The binder covered a surface of the Leptospira PIN domain protein made up of a tyrosine- and proline-containing segment near the N-terminus, the helix that follows it, and a second helix bearing acidic and leucine side chains, together with adjoining loops. All structures and outcomes described here were computed, and none was checked by experiment.

Target sequence: MTYVDTSVLVKLYYPETDSKKVSTFFEKRGKPISITNLHVLELENAFNLKLFRKEIQIQEIKLLRTDFESDLTNGILELKNVSGSESFQIAKDLSGKFTFKLGARSLDILHIAQAIFLKTEEFYSLDIKQIALAKTAGLKVIKPLA

Starting minibinder sequence: SDSFAGLSRRFLRQWEIINEGFNAAVAAELAQIARDLGDSEEGRALRAEIAARVARNEKRVRDFMAEFREARRQ

This is the structural model for those sequences.
């Protein structure tokens, strides 16, 4: 089971620093990337923030979104079901154990909780704080840089 | 079969889309200034904001081209 940090997912669908390396990494790996409805929300919100900052227009976002939709259709992305009540309970337990030491934010904790619920084998991130939280929670972390 | 082939090349099309959208947005804001705000306080503030966005985009283009050039050497 491959679980990605949303910031890694954004790099696949909006070109920015490291997007080429991230895209090359997952091309060579050749295995599906598991995402959840939380990832869908965060990706959409990331695009909407770029509209707010006037870095892109709605027509360009529609074109970029086509890549995301195609990847779901073609099986590059696999949308996984996550029990909201169970993952939230795991997140509360993680918060109690680690937030006072690591300063973790709620959505960062929820991603780790969802990864645990899905029995994730590999957690992909480039964010130093998220990597630290994932490792402390017992996940195997990989940086997806070619 | 699919579907993973071409991920690494797709970013060039995505970059072209973003660059085109940015240029259109800048052009539209400059046209708005010309029509309505001119050399007003509000027009000067909008020009300053556009200049800041252009500078950020120039940095993105430089960073992107550096990654692209590095990838072609491999």
């Amino acid at each position: 089971m491959t679980y990605v940090d949303t910031s890694v997912l954004v790099k696949l669908y909006y070109p920015e620093t490291d997007s080429k390396k991230v895209s090359t990494f997952f091309e060579k790996r050749g295995k599906p990337i598991s995402i959840t409805n939380l990832h869908v929300l965060e990706l959409e919100n990331a695009f909407n923030l770029k509209l707010f900052r006037k870095e892109i227009q709605i027509q360009e976002i529609k074109l970029l979104r086509t890549d995301f939709e195609s990847d779901l259709t073609n099986g590059i992305l696999e949308l996984k079901n996550v029990s909201g009540s169970e993952s939230f309970q795991i997140a509360k337990d993680l918060s109690g154990k680690f937030t006072f030491k690591l300063g973790a934010r709620s959505l960062d904790i929820l991603h780790i909780a969802q990864a645990i619920f899905l029995k994730t084998e590999e957690f992909y991130s480039l964010d130093i704080k998220q990597i630290a939280l994932a490792k402390t929670a017992g996940l195997k972390v990989i940086k997806p840089l070619a | 079969s699919d579907s993973f082939a071409g991920l690494s090349r797709r970013f060039l099309r995505q970059w072209e889309i973003i660059n085109e959208g940015f240029n259109a947005a800048v052009a539209a804001e400059l046209a708005q200034i010309a029509r309505d705000l001119g050399d007003s306080e509000e027009g000067r503030a909008l020009r300053a904001e556009i200049a800041a966005r252009v500078a950020r985009n120039e940095k993105r283009v430089r960073d992107f081209m550096a990654e692209f050039r590095e990838a072609r050497r491999q």

In the 74-residue starting design, helix 1 supplied most of the interface, running from binder F4 beside target I76 to binder E29 beside target K54. Helix 2 added contacts with target Y14, D18, K20 and K54. Each design carried one substitution and was compared with the template, meaning the best design up to that point.

For binding to the target, I18F was predicted to be detrimental. Binder I18, in helix 1, had rested against target Y14, P15 and I56, whereas the phenylalanine design could not be placed with confidence. A rigid aromatic ring may have been too large for the space occupied by the branched aliphatic side chain.

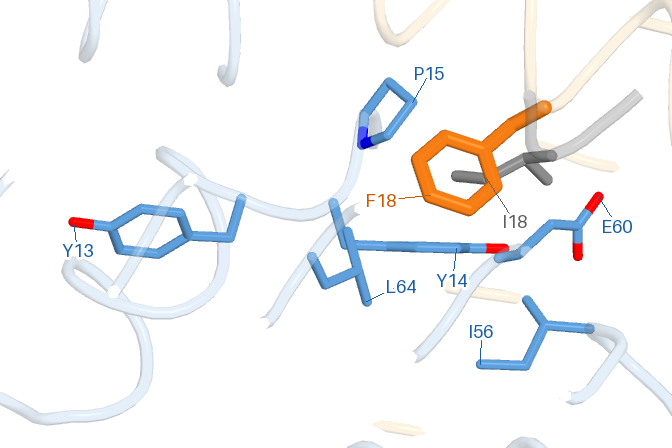
I18F is shown with the old side chain in gray, the new one in orange and target residues, including Y14, P15 and I56, in blue. Each close-up shows one of several predicted models, with close polar atoms joined by dashes; the description keeps to bonds found in a majority of the models.

In the predictions, F11Q appeared to compromise binding. Binder F11, in helix 1, had lain against target K20, and with glutamine there the binder had no reliable docking position. The polar amide was probably a poor replacement for a nonpolar surface.

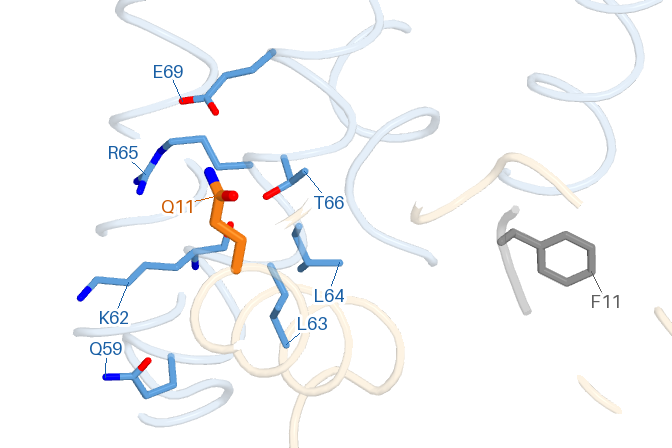
F11Q is shown with the variant superposed on the template's pose, near target residues including L63, L64 and T66.

The predicted outcome of W15N was a large gain in binding, and this design became the template. Both tryptophan and asparagine touched target P15 from helix 1. Nearby, binder F11 gained contact with target Y13 and Y14, and binder I18 with target E60, although binder R10 and R13 lost their salt bridges to target D67. Removing the bulky indole may have let the helix settle more closely around the target proline.

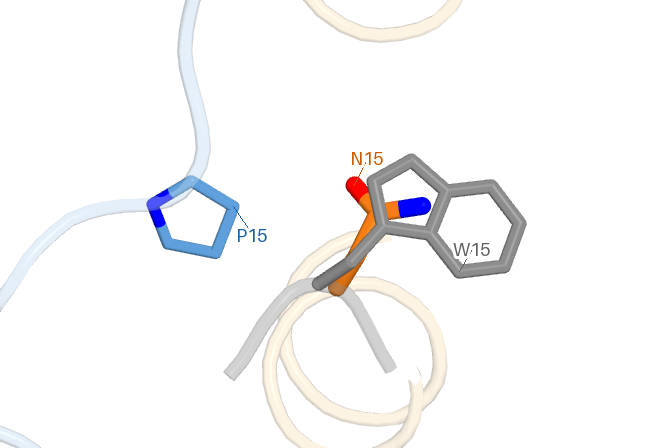
W15N is shown beside target P15.

Following Q14N, the target was expected to be bound far less well than by the template. The shorter amide in helix 1 kept the hydrogen bond to target D67, added one to the backbone of target Y13 and touched target P15. However, binder F11 lost contact with target Y14, binder S8 with target T24, and binder R53 lost its hydrogen bond to the target K54 backbone. The local gains may have required an unfavorable shift of this template.

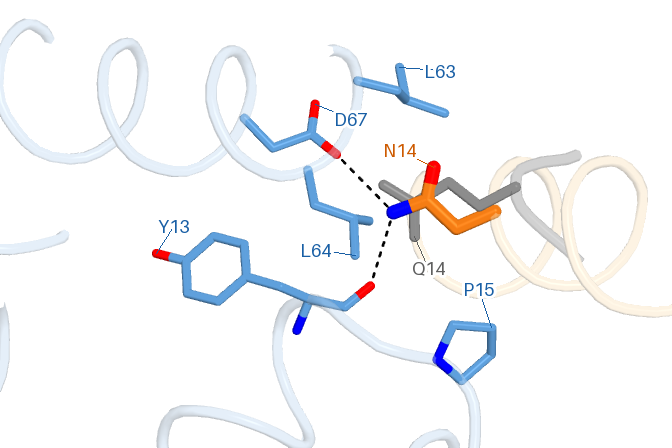
Q14N is shown with target Y13, P15 and D67.

F4N was detrimental to computed binding. Near the start of helix 1, binder F4 had nestled against target G30, K31, P32 and I76, while asparagine made no persistent contact. This patch of loops seemed to need a larger, nonpolar side chain to cover it.

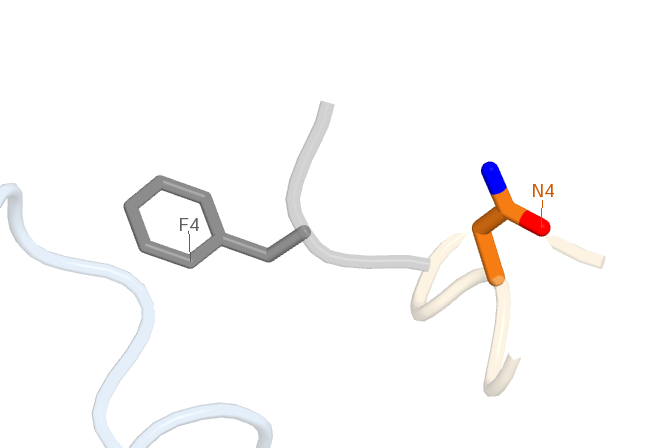
F4N is shown with the old binder superposed on the new pose and no target residue close enough to be drawn.

As modelled, R56F appeared to weaken binding. Binder R56, in helix 2, had formed a salt bridge with target E55. Phenylalanine still touched that glutamate but could not pair with its charge, which plausibly accounted for the decline. The hydrogen bond from binder R53 to the target K54 backbone also disappeared.

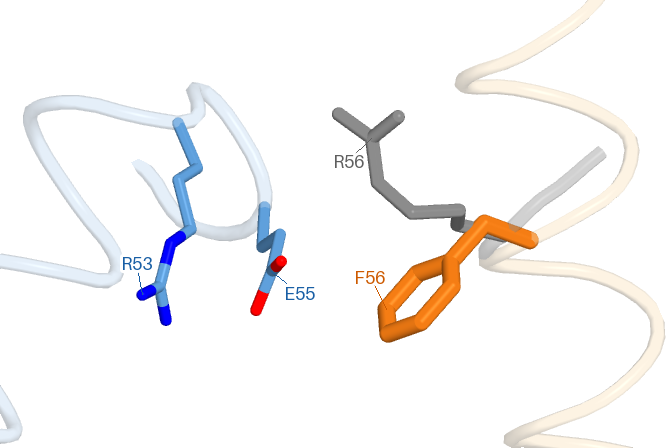
R56F is shown with target R53 and E55.

The outcome of I18Y was a large predicted loss of binding. In the template, binder I18 sat among target P15, I56, E60 and L64; with tyrosine, no dependable arrangement of the complex emerged. Together with I18F, this suggested that the site had too little room for an aromatic ring.

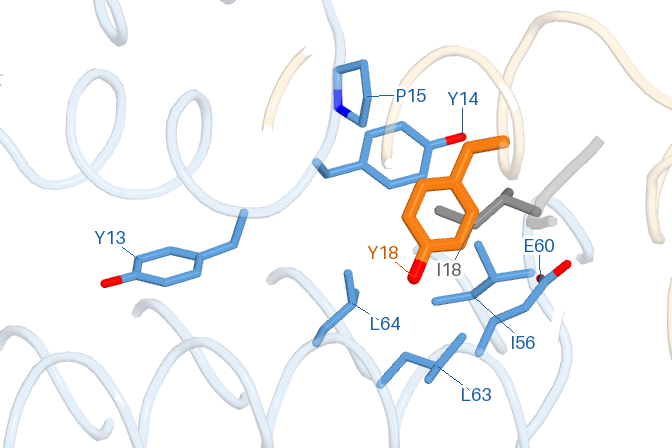
I18Y is shown among target residues including P15, I56, E60 and L64.

After E67R, the target was predicted to be held far more weakly than by the template. Binder E67, in helix 2, had hydrogen-bonded to the target backbone from D18 to K21, despite the nearby negative charge of target D18. The position of the arginine design on the target was uncertain. Backbone NH groups at the start of a helix favor a carboxylate, so glutamate probably capped this target helix in a way that arginine could not.

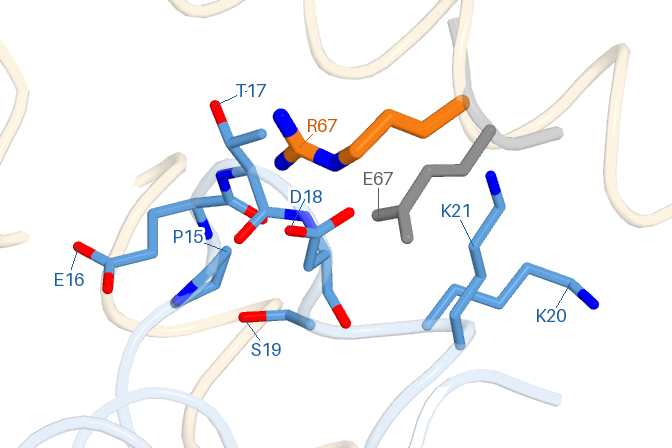
E67R is shown with the variant superposed on the template's pose, beside target residues P15 to K21.

For predicted binding, F11L was beneficial, and it was carried forward with W15N. Leucine kept the ring's contacts with target L12, Y13, P15 and S19, giving up that with target Y14. Binder R10 regained its salt bridge to target D67, and binder L7 gained a backbone hydrogen bond to target E27, while some other contacts lapsed. A smaller, more flexible hydrophobic side chain may have fitted this hollow more comfortably.

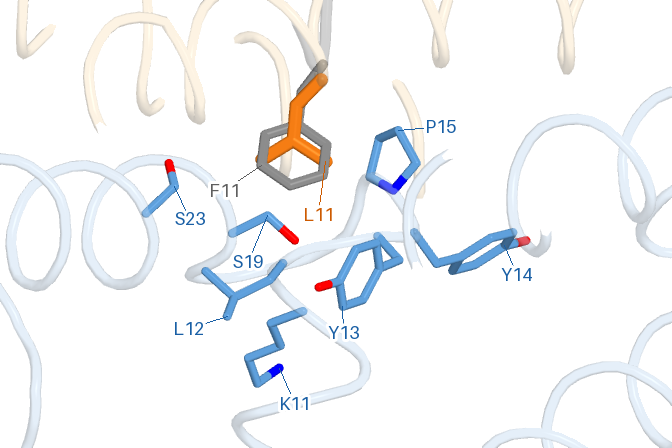
F11L is shown with target residues including L12, Y13, P15 and S19.

In the calculations, R10K appeared to compromise binding severely. Binder R10, in helix 1, had lain against target Y13 and formed salt bridges with target D67 and D71. Lysine retained only the bridge to D71. Positive charge alone seemed insufficient, probably because the broad, flat guanidinium group could span the aspartates as a single amino group could not.

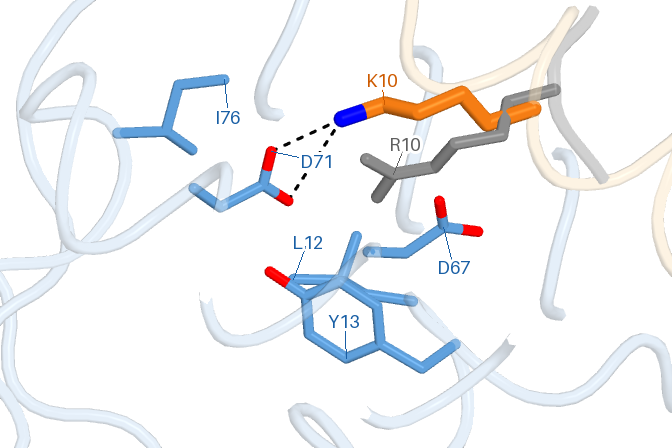
R10K is shown with target Y13, D67 and D71.

The computed outcome of L11K was a large loss of binding. The binder lysine hydrogen-bonded to the backbone of target K11 and touched target S19 and S23, but abandoned the leucine's contacts with target L12, Y13 and P15. As with glutamine at this position, a polar group apparently could not stand in for hydrophobic packing.

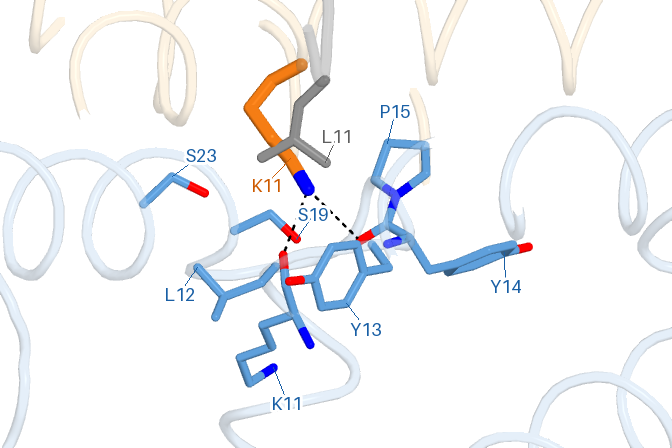
L11K is shown with target residues including K11, L12, S19 and S23.

Following A25K, the target was expected to be bound about as well as by the template, which was retained. Alanine and lysine both touched target Q57 from helix 1, and no other contact changed. The added length and charge probably extended into solvent.

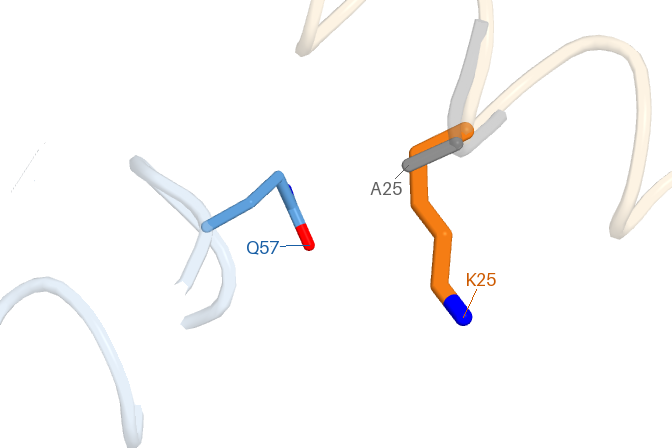
A25K is shown beside target Q57.

For binding to the target, Q14N was predicted to be beneficial, and this design became the template. As before, asparagine kept the hydrogen bond to target D67 and added target P15 and the Y13 backbone as partners. This time binder L7 and S8 also engaged target S23, and binder R13 regained its salt bridge to target D67, although contacts such as that of binder F4 with target P32 were lost. The template on which Q14N had fared so poorly differed only in having phenylalanine at position 11. Leucine, one helical turn from the asparagine, may have allowed the close approach that the shorter amide needed.

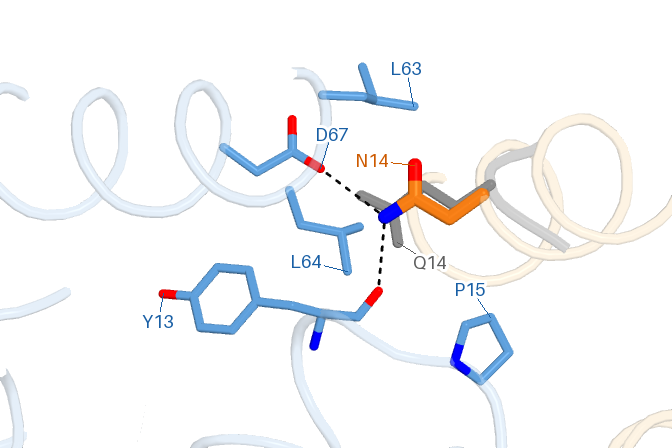
Q14N is shown with target Y13, P15, L63, L64 and D67.

According to the predictions, R60F appeared to impair binding greatly. From helix 2, binder R60 had lain along target Y14, P15 and E16, hydrogen-bonding to Y14 and the P15 backbone. Phenylalanine still touched P15 and E16 but had no donor for those bonds, a likely cause of the decline. The salt bridge between binder R10 and target D67 was also lost.

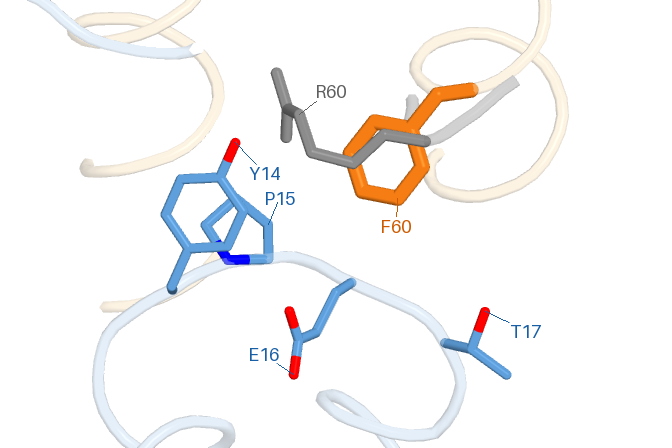
R60F is shown with target Y14, P15, E16 and T17.

The outcome of L11K on this template was a large loss of predicted binding. Binder L11 had been surrounded by target L12, Y13, P15 and S19, and the lysine design yielded no trustworthy placement. A charge thus seemed poorly tolerated here whether binder position 14 held glutamine or asparagine.

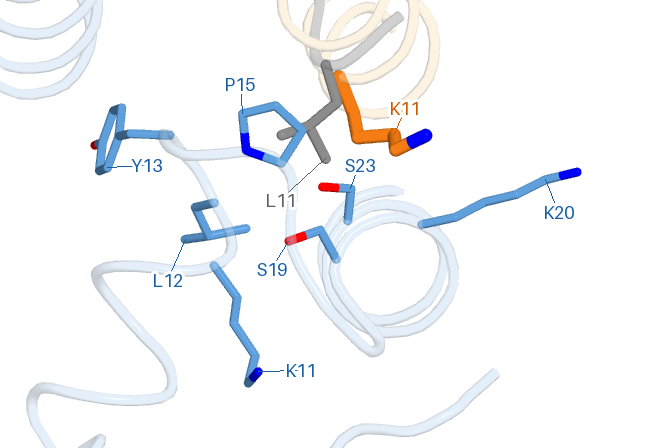
L11K is shown with target residues including L12, Y13, P15 and S19.

With F64V, the target was modelled as bound about as well as by the template, and the substitution was not kept. Valine, in helix 2, preserved the contacts with target P15 and E16 but did not reach target S19, while binder A71 came into contact with target K20. The full aromatic ring appeared dispensable.

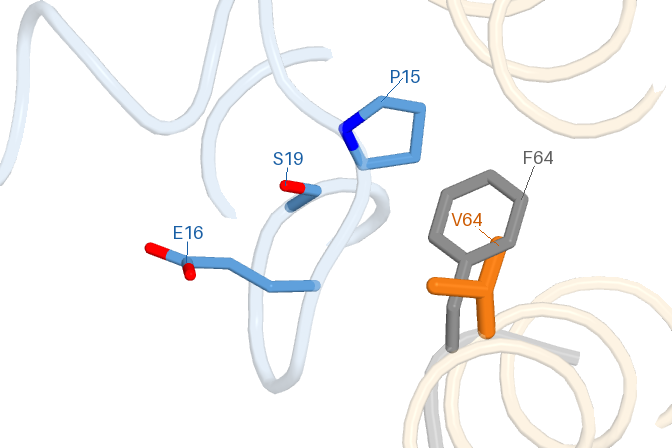
F64V is shown with target P15, E16 and S19.

For computed binding, S3G was neutral, and the template stayed as it was. Binder S3, at the start of helix 1, had leaned on target I76, which glycine only grazed. The serine side chain probably contributed little, since neighboring binder F4 also covered that isoleucine.

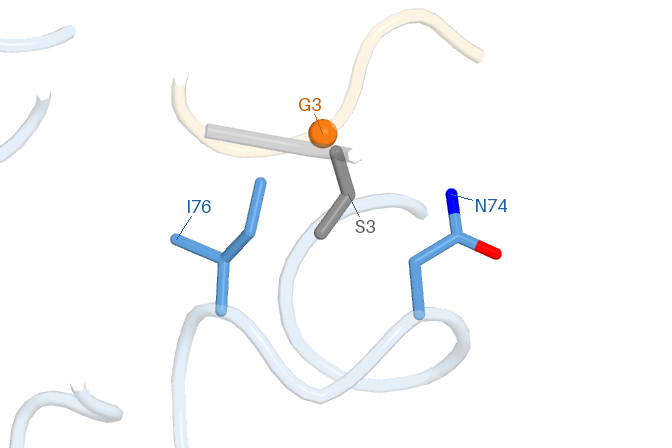
S3G is shown with target N74 and I76.

In the predictions, R69E appeared to be neutral, and it was not carried forward. Neither arginine nor glutamate at this helix 2 position made lasting contact with the target, consistent with a charge reversal outside the interface.

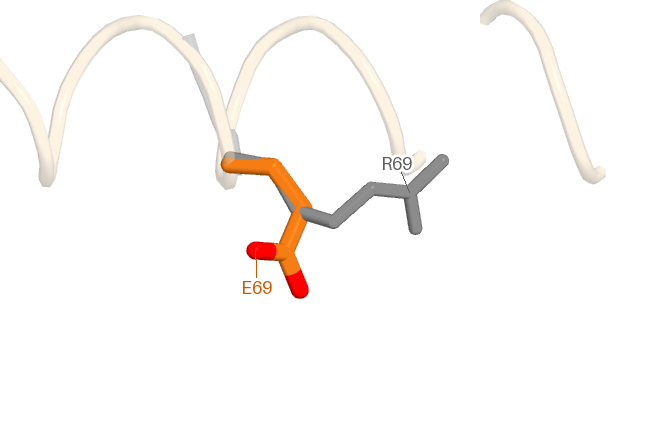
R69E is shown with no target residue near enough to be drawn.

The outcome of E29K was no real change in predicted binding, and the template was kept. Binder E29, in helix 1, had formed a salt bridge with target K54, whereas lysine found no stable partner. Binder R53 also ceased to lie close to the like charge of target K54, so relief of that repulsion may have offset the lost bridge.

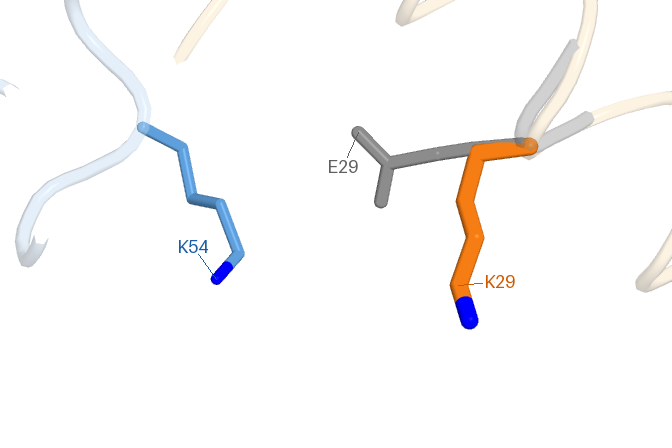
E29K is shown beside target K54.

The best design overall combined F11L, Q14N and W15N. It ranked far above the starting design in predicted binding, and its interface was modelled with confidence.

Final minibinder sequence: SDSFAGLSRRLLRNNEIINEGFNAAVAAELAQIARDLGDSEEGRALRAEIAARVARNEKRVRDFMAEFREARRQ

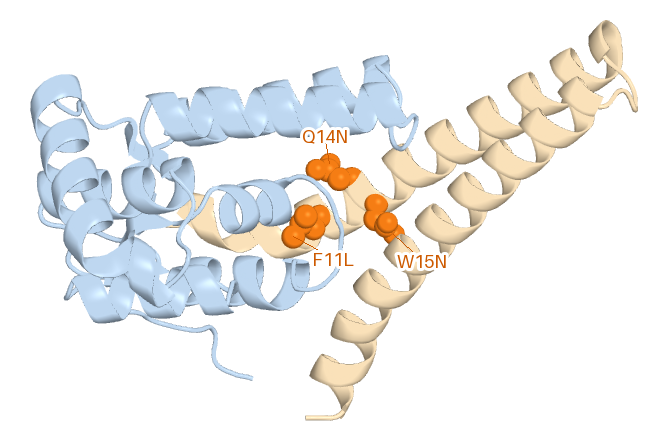
The whole final complex is shown with the target in pale blue, the binder in pale orange and the side chains that differ from the start as orange spheres.

Taken together, the predictions favored a binder whose first helix presented compact side chains to the target segment from L12 to P15. They preferred leucine at binder position 11, isoleucine at 18 and asparagine over tryptophan at 15, with asparagine at 14 favored only once leucine occupied position 11. Around this center, they favored binder F4 against the target loops near G30 and I76, binder R10 spanning target D67 and D71, binder R56 near target E55, binder R60 hydrogen-bonding to target Y14 and the P15 backbone, and binder E67 against the target backbone from D18 to K21.

The predictions disfavored aromatic rings at binder position 18, polar or charged side chains at 11, a small polar residue at 4, lysine at 10, phenylalanine at 56 or 60, and charge reversal at 67. Binder positions 3, 25, 29, 64 and 69 each tolerated the one substitution tried and appeared to offer the most freedom.